Side-chain swaps in a minibinder against FliL

The target is the flagellar protein FliL from Planctomycetota, possibly a single domain of it.

Target sequence: MRCQLRVQALFFGISTTCFLLNGCFNAESLIEARRAEAIGARLVEVDLGKFHISLPQPAETTAVAEVQFHVFGQVAYRNLELVEESLEKNGPEIRHRLLLATRQLKPSEIVDPELQSLRSHIANVFNETLPEEPLQSVGFYNFRFSDL

Starting minibinder: QEYYSDTVEIELRGRTFVLIEAQPRPHRRLPPPSESGNPELRAAYEEMLAAFREARGEGVDEEAAHENFAEKASAFAELYRAAWEELEAEEAQ

Predicted structure:
């Protein structure tokens, strides 16, 4: 009978031994790689700024309406430095776009406990202006609507 | 934990109404109140929205309109909190 079965047995034995040895080195290296990935993927808050925006009113009224809010975004930790640099560089463009988006708020979007439309507009403005759409979410530290 | 602590305030002619106070929130957000599957929550939201529009109108009794808005906002806030508690319970299962 040919040596095929014995060769297969030796191949399984060698493979098992190599797997165990490689598993020990790879396990420690894999644990470190997994740790690095988890740290880089961790979400961190970035302060997106405070805004005070006048809302349009009918021409025949002297009433003033405005919104004030302080917003934050969540980004992956690996993107934090790039995001912070880009926020400083693109500040005027971001403020202009955010002003335009906010001036379109409707009553139903103002009395919304989740502020879903405004959060969506803010996220869109930042992700269209910042590299690689880095914001995974937007939140508010506070929001105030004032009809003076 | 990924909570957003929000305060949403409405100020009408020097009078401040707190629509929602800061609170811990689960990973998921509730749908817009107008799209809620809970008809009582939808109705309370629509009543609060109507009261808000009236309180901003001209030729209204401001004190009565502000009190009505406060009442509708409080009623909405109770239903909204209950919806949050239900969502939180589902995620804790």

All structures and outcomes described here are computed, and none has been checked by experiment.

When T16V and Y45F are introduced, the complex with the target is predicted to be tighter. In the binder's first helix, Y45 hydrogen-bonds to the backbone of target S108, whereas F45, lacking the hydroxyl, rests against target V111. Position 16, on the second strand, only grazes target R144 with either side chain. The new nonpolar contact may account for the gain, though the swaps are not tested separately. Both are kept, and this design becomes the parent, the best so far, on which the next trial builds.

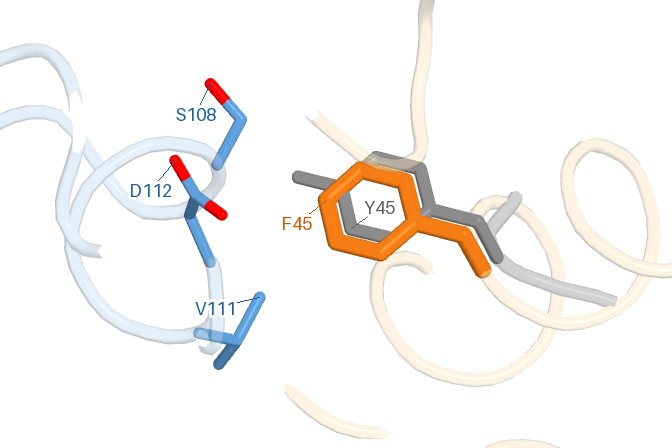
Y45F beside target S108, V111 and D112, with the old side chain gray, the new one orange and target residues blue. Throughout, dashed lines are the polar contacts of just the one model drawn; the description keeps to bonds found in a majority of the models.

The pair P33E and M48S appears to impair predicted binding severely. The binder's loop residue P33 lies against target P113, and M48 in its first helix against target V111. Neither replacement holds a steady contact, probably because polar side chains make poor partners for this hydrophobic patch. The parent stands.

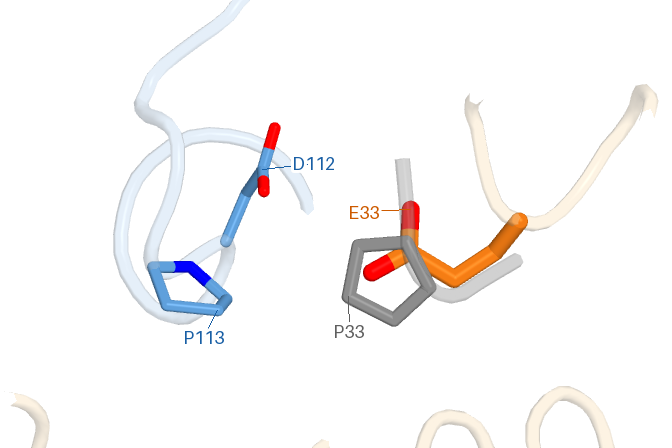
P33E near target D112 and P113.

With I20L, A22G and H66L, modelled binding improves relative to the parent. On the binder's second strand, L20 only brushes the target P113 that I20 sat against, while positions 22 and 66 have no steady target contact before or after. The contacts do not explain the gain. All three swaps carry forward.

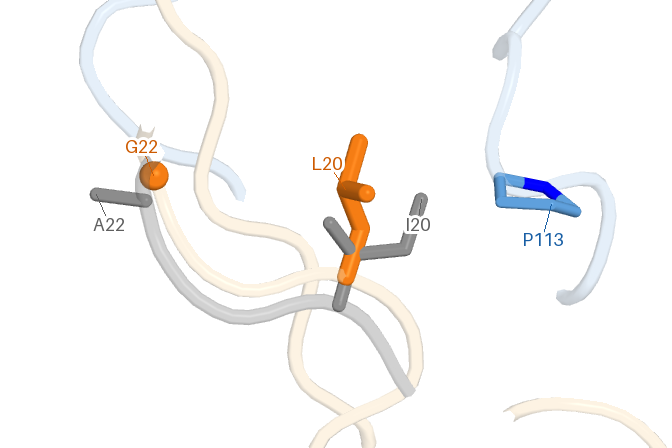
I20L and A22G with target P113.

Prediction places E11Y with L19H far below the parent. The binder's first strand pairs with a target strand, and from it E11 forms a salt bridge to target R144 and a hydrogen bond to target S146. Tyrosine keeps the backbone pairing but loses both side-chain bonds. On the second strand, H19 gives up the leucine's contact with target V111. Either loss could matter, and both swaps are dropped.

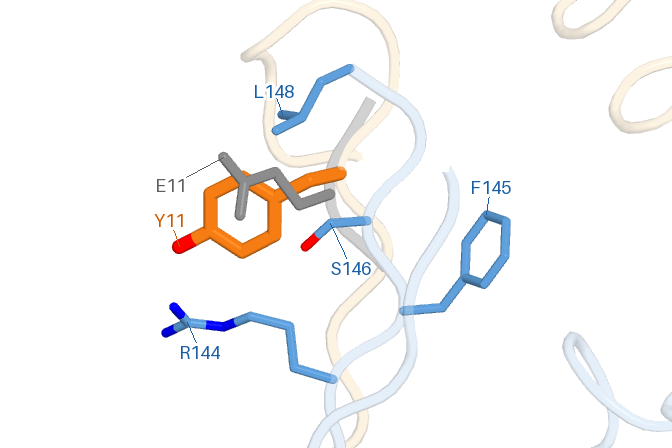
E11Y among target R144, F145, S146 and L148.

The modelled interface after E11N and F45Y is plausibly less stable. The binder's N11, shorter and uncharged, still touches target R144 and S146 but bonds to neither. Y45 recovers its hydrogen bond to target S108 while still touching target V111, which makes the missing salt bridge the likelier cause. The parent is retained.

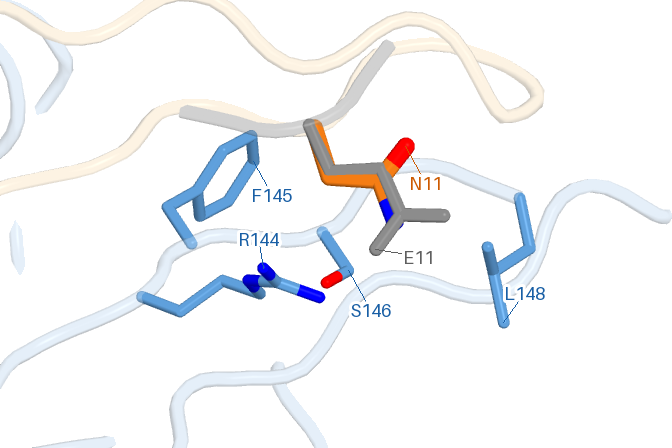
E11N with target R144, F145, S146 and L148.

When L20K and L30F are introduced, the predicted complex is about as tight as before. The binder's K20 gains a salt bridge to target E114 but also approaches the like charge of target R119. In the loop, F30 trades the leucine's contact with E114 for a backbone hydrogen bond to target Q116. Because the binder's R29 loses its own bridge to E114, one ion pair may simply replace another. Neither swap is adopted.

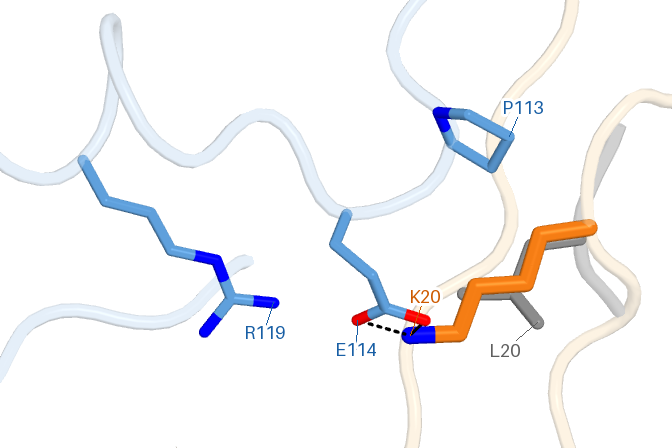
L20K near target P113, E114 and R119.

L12Y with L49F appears to weaken computed binding drastically. In the parent, L12 on the first strand skims target F145 and D147, and L49 in the first helix nestles against target P107 and S108. The variant cannot be placed on the target with confidence, so its contacts are unknown. The aromatic rings may be too bulky, and the leucines stay.

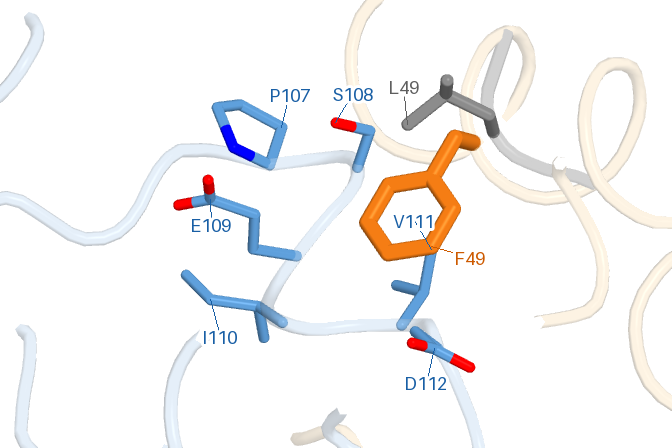
L49F laid onto the parent's pose, beside target residues P107 to D112.

With Y3T, P33E and Y80L, predicted binding deteriorates sharply. The binder's Y3 only grazes target E45, F72 and Q74, but its P33 rests on target D112 and P113, and Y80 in its second helix covers target P113 and hydrogen-bonds to target E114. No reliable binding mode emerges, and the swaps are discarded. P33E has now featured in two large losses, which casts suspicion on it without isolating it.

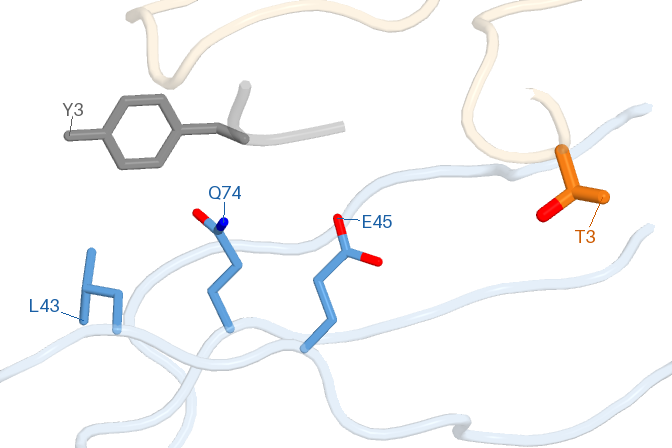
Y3T laid onto the parent's pose, near target L43, E45 and Q74.

The model ranks T7V with E9W below the parent. Both lie on the binder's first strand and keep their backbone hydrogen bonds to the target. However, V7 loses the threonine's contact with target N142, and W9 lies against target R144 without the glutamate's salt bridge. An aromatic ring seems a poor substitute for the complementary charge, and the parent remains.

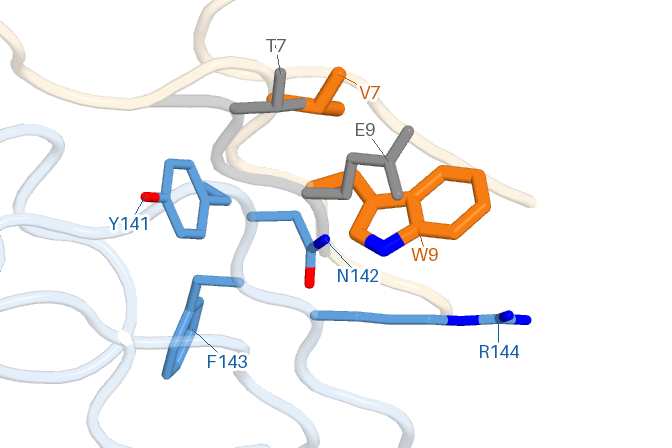
E9W and T7V along target Y141, N142, F143 and R144.

The interface after E11K, R29H and P31Q is plausibly less stable in the model. The binder's K11 puts a positive charge beside target R144, where glutamate offered attraction. In the loop, H29 loses the arginine's salt bridge to target E114, while position 31 makes only glancing contact either way. The loss of two ion pairs is a reasonable explanation, and none of the swaps is kept.

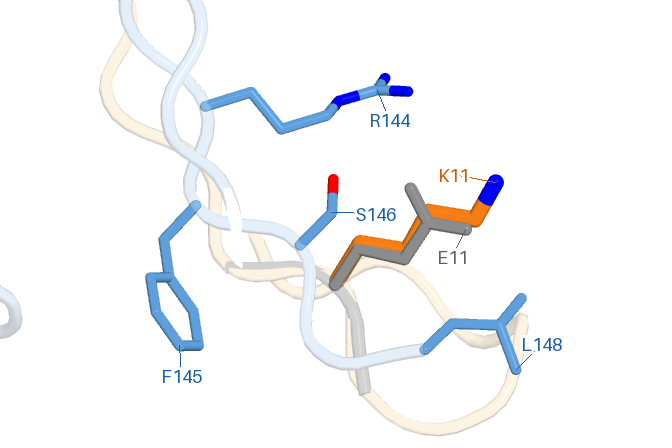
E11K facing target R144, F145, S146 and L148.

When L19I and Y80H are introduced, the modelled complex is essentially no different in strength. The binder's residue 19 shifts from target V111 to target P113, still a nonpolar partner. H80 preserves the tyrosine's contact with P113 and its hydrogen bond to target E114, suggesting that a smaller polar ring can serve here. The parent is unchanged.

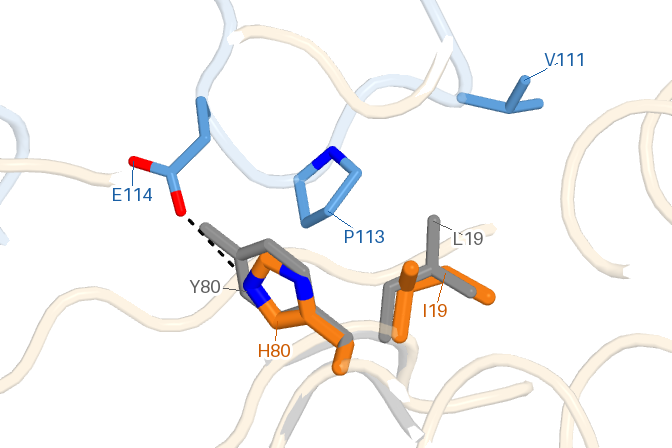
Y80H and L19I around target V111, P113 and E114.

R25N with F76M appears to improve predicted binding. The binder's loop gives up the salt bridge from R25 to target E114, while M76 in the second helix sits on target P113 as the phenylalanine did. Elsewhere, binder Y4, V8 and I10 gain contacts with target Y141, L115 and V111, respectively. The flexible methionine may let the surfaces settle together, although the credit cannot be divided between the swaps. This design becomes the parent.

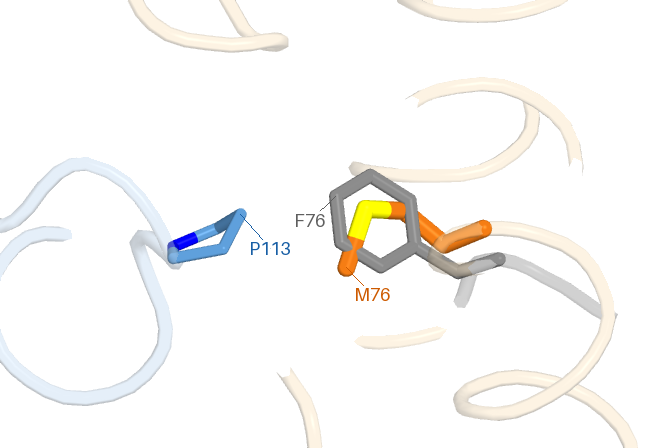
F76M against target P113.

With V8F and M76Y, computed binding deteriorates relative to the new parent. On the binder's first strand, V8 fits among target P113, L115 and F143, and F8 reaches further, to target V111 and D112. Y76 still meets P113. Yet binder I10 and L19 lose hold of V111, and binder P33 of P113, so the larger rings may crowd out their neighbours. Both swaps are dropped.

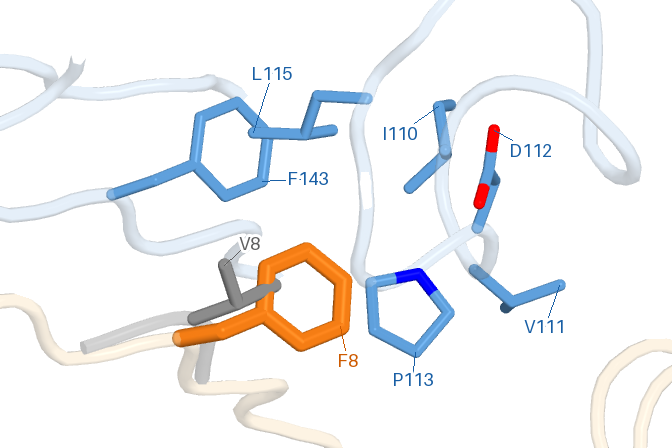
V8F amid target I110, V111, D112, P113, L115 and F143.

Prediction puts P32A with R56K about level with the parent. The binder's A32 stays against target Q116 and adds a backbone hydrogen bond to it. In the first helix, K56 loses the arginine's hydrogen bond to target Q57 but keeps the contact with target F145 and the salt bridge to target D147. Either long, positive side chain seems adequate, and the parent is retained.

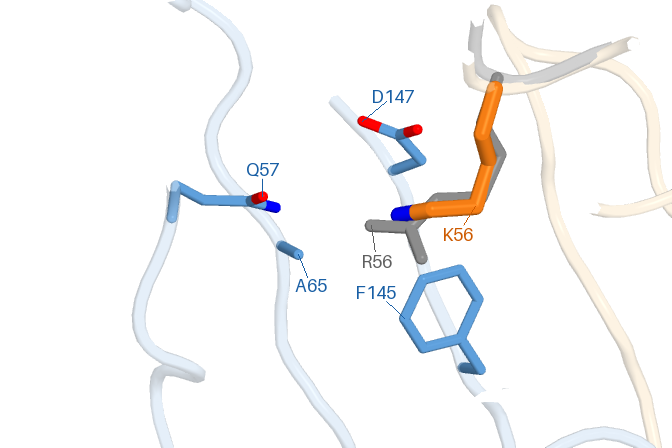
R56K with target Q57, A65, F145 and D147.

The predicted interface after E11V, L30N and Y80F is plausibly much less stable. The binder's V11 keeps the strand pairing but cannot bond through its side chain to target R144 or S146. N30 loses a faint contact with target E114, and F80 forfeits both the hydrogen bond to E114 and the contact with target P113. The binder also shifts on the target, perhaps because polar anchors vanish at two separate sites. The swaps are discarded.

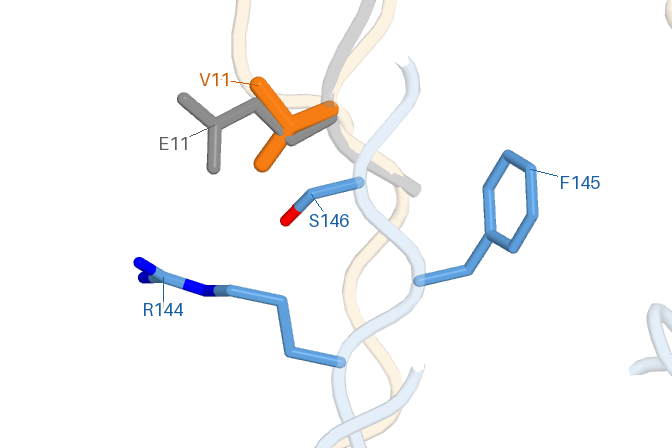
E11V next to target R144, F145 and S146.

When I10V, L12G and M48F are introduced, the complex is expected to be far weaker. In the parent, I10 lies against target V111 and F145, L12 skims target F145 and D147, and M48 meets V111. The model finds no dependable placement for the variant. Trimming two strand residues while enlarging a helix residue may disturb the hydrophobic surface or the fold behind it, and the parent stays.

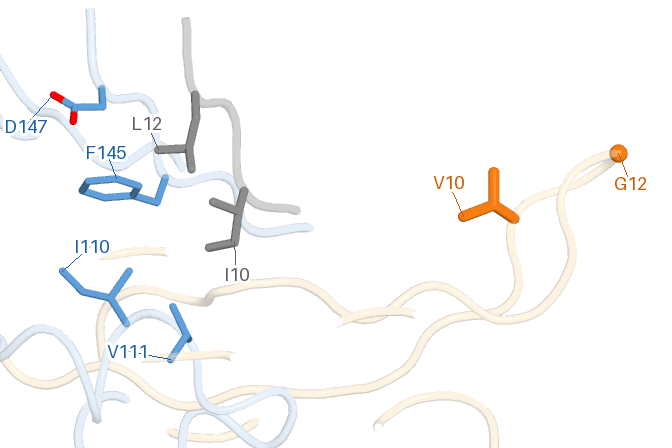
I10V and L12G laid onto the parent's pose, near target I110, V111, F145 and D147.

E9Y, L49K and R53K together appear to impair modelled binding greatly. The binder's Y9, like the earlier tryptophan, touches target R144 without a salt bridge. In the first helix, K49 loses the leucine's fit against target P107 and S108, and position 53 makes only slight contact before and after. Losing an ion pair and a nonpolar contact together could explain the drop. None of these swaps is kept.

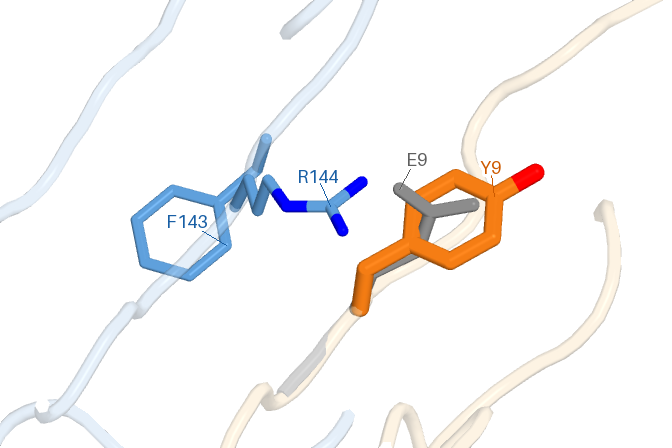
E9Y beside target F143 and R144.

The best design overall is therefore the parent formed by R25N and F76M, which also carries T16V, I20L, A22G, Y45F and H66L. It is predicted to bind far better than the starting design, through a confidently modelled interface.

Final minibinder: QEYYSDTVEIELRGRVFVLLEGQPNPHRRLPPPSESGNPELRAAFEEMLAAFREARGEGVDEEAALENFAEKASAMAELYRAAWEELEAEEAQ

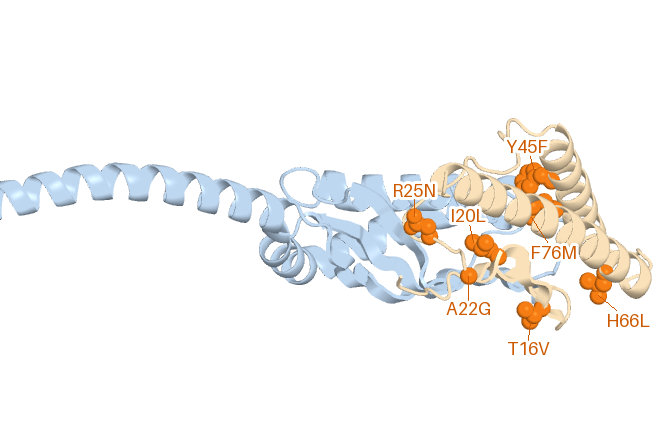
The whole final complex, with the target pale blue, the binder pale orange and side chains that differ from the start as orange spheres.

The predictions favor a binder whose residues 7, 9 and 11 pair through the backbone with target F143, F145 and D147. Glutamates at 9 and 11 suit target R144, and every variant replacing either fares worse, although always alongside other swaps. A positive side chain at binder position 56 complements target D147, and a polar ring at 80, tyrosine or histidine, reaches target E114. Further charge pairing with E114 seems less important, since the bridge from binder R25 is dispensable.

The other favored feature is close nonpolar cover for target P107, V111, P113 and L115, supplied by binder V8, I10, L19, P33, F45, M48, L49, F52 and M76. The predictions argue against polar or charged replacements at 19, 33, 48 and 49, and against added bulk at 8 and 49. Leucine is the safer choice at 12, where variants with either a larger or a smaller residue lose their placement on the target.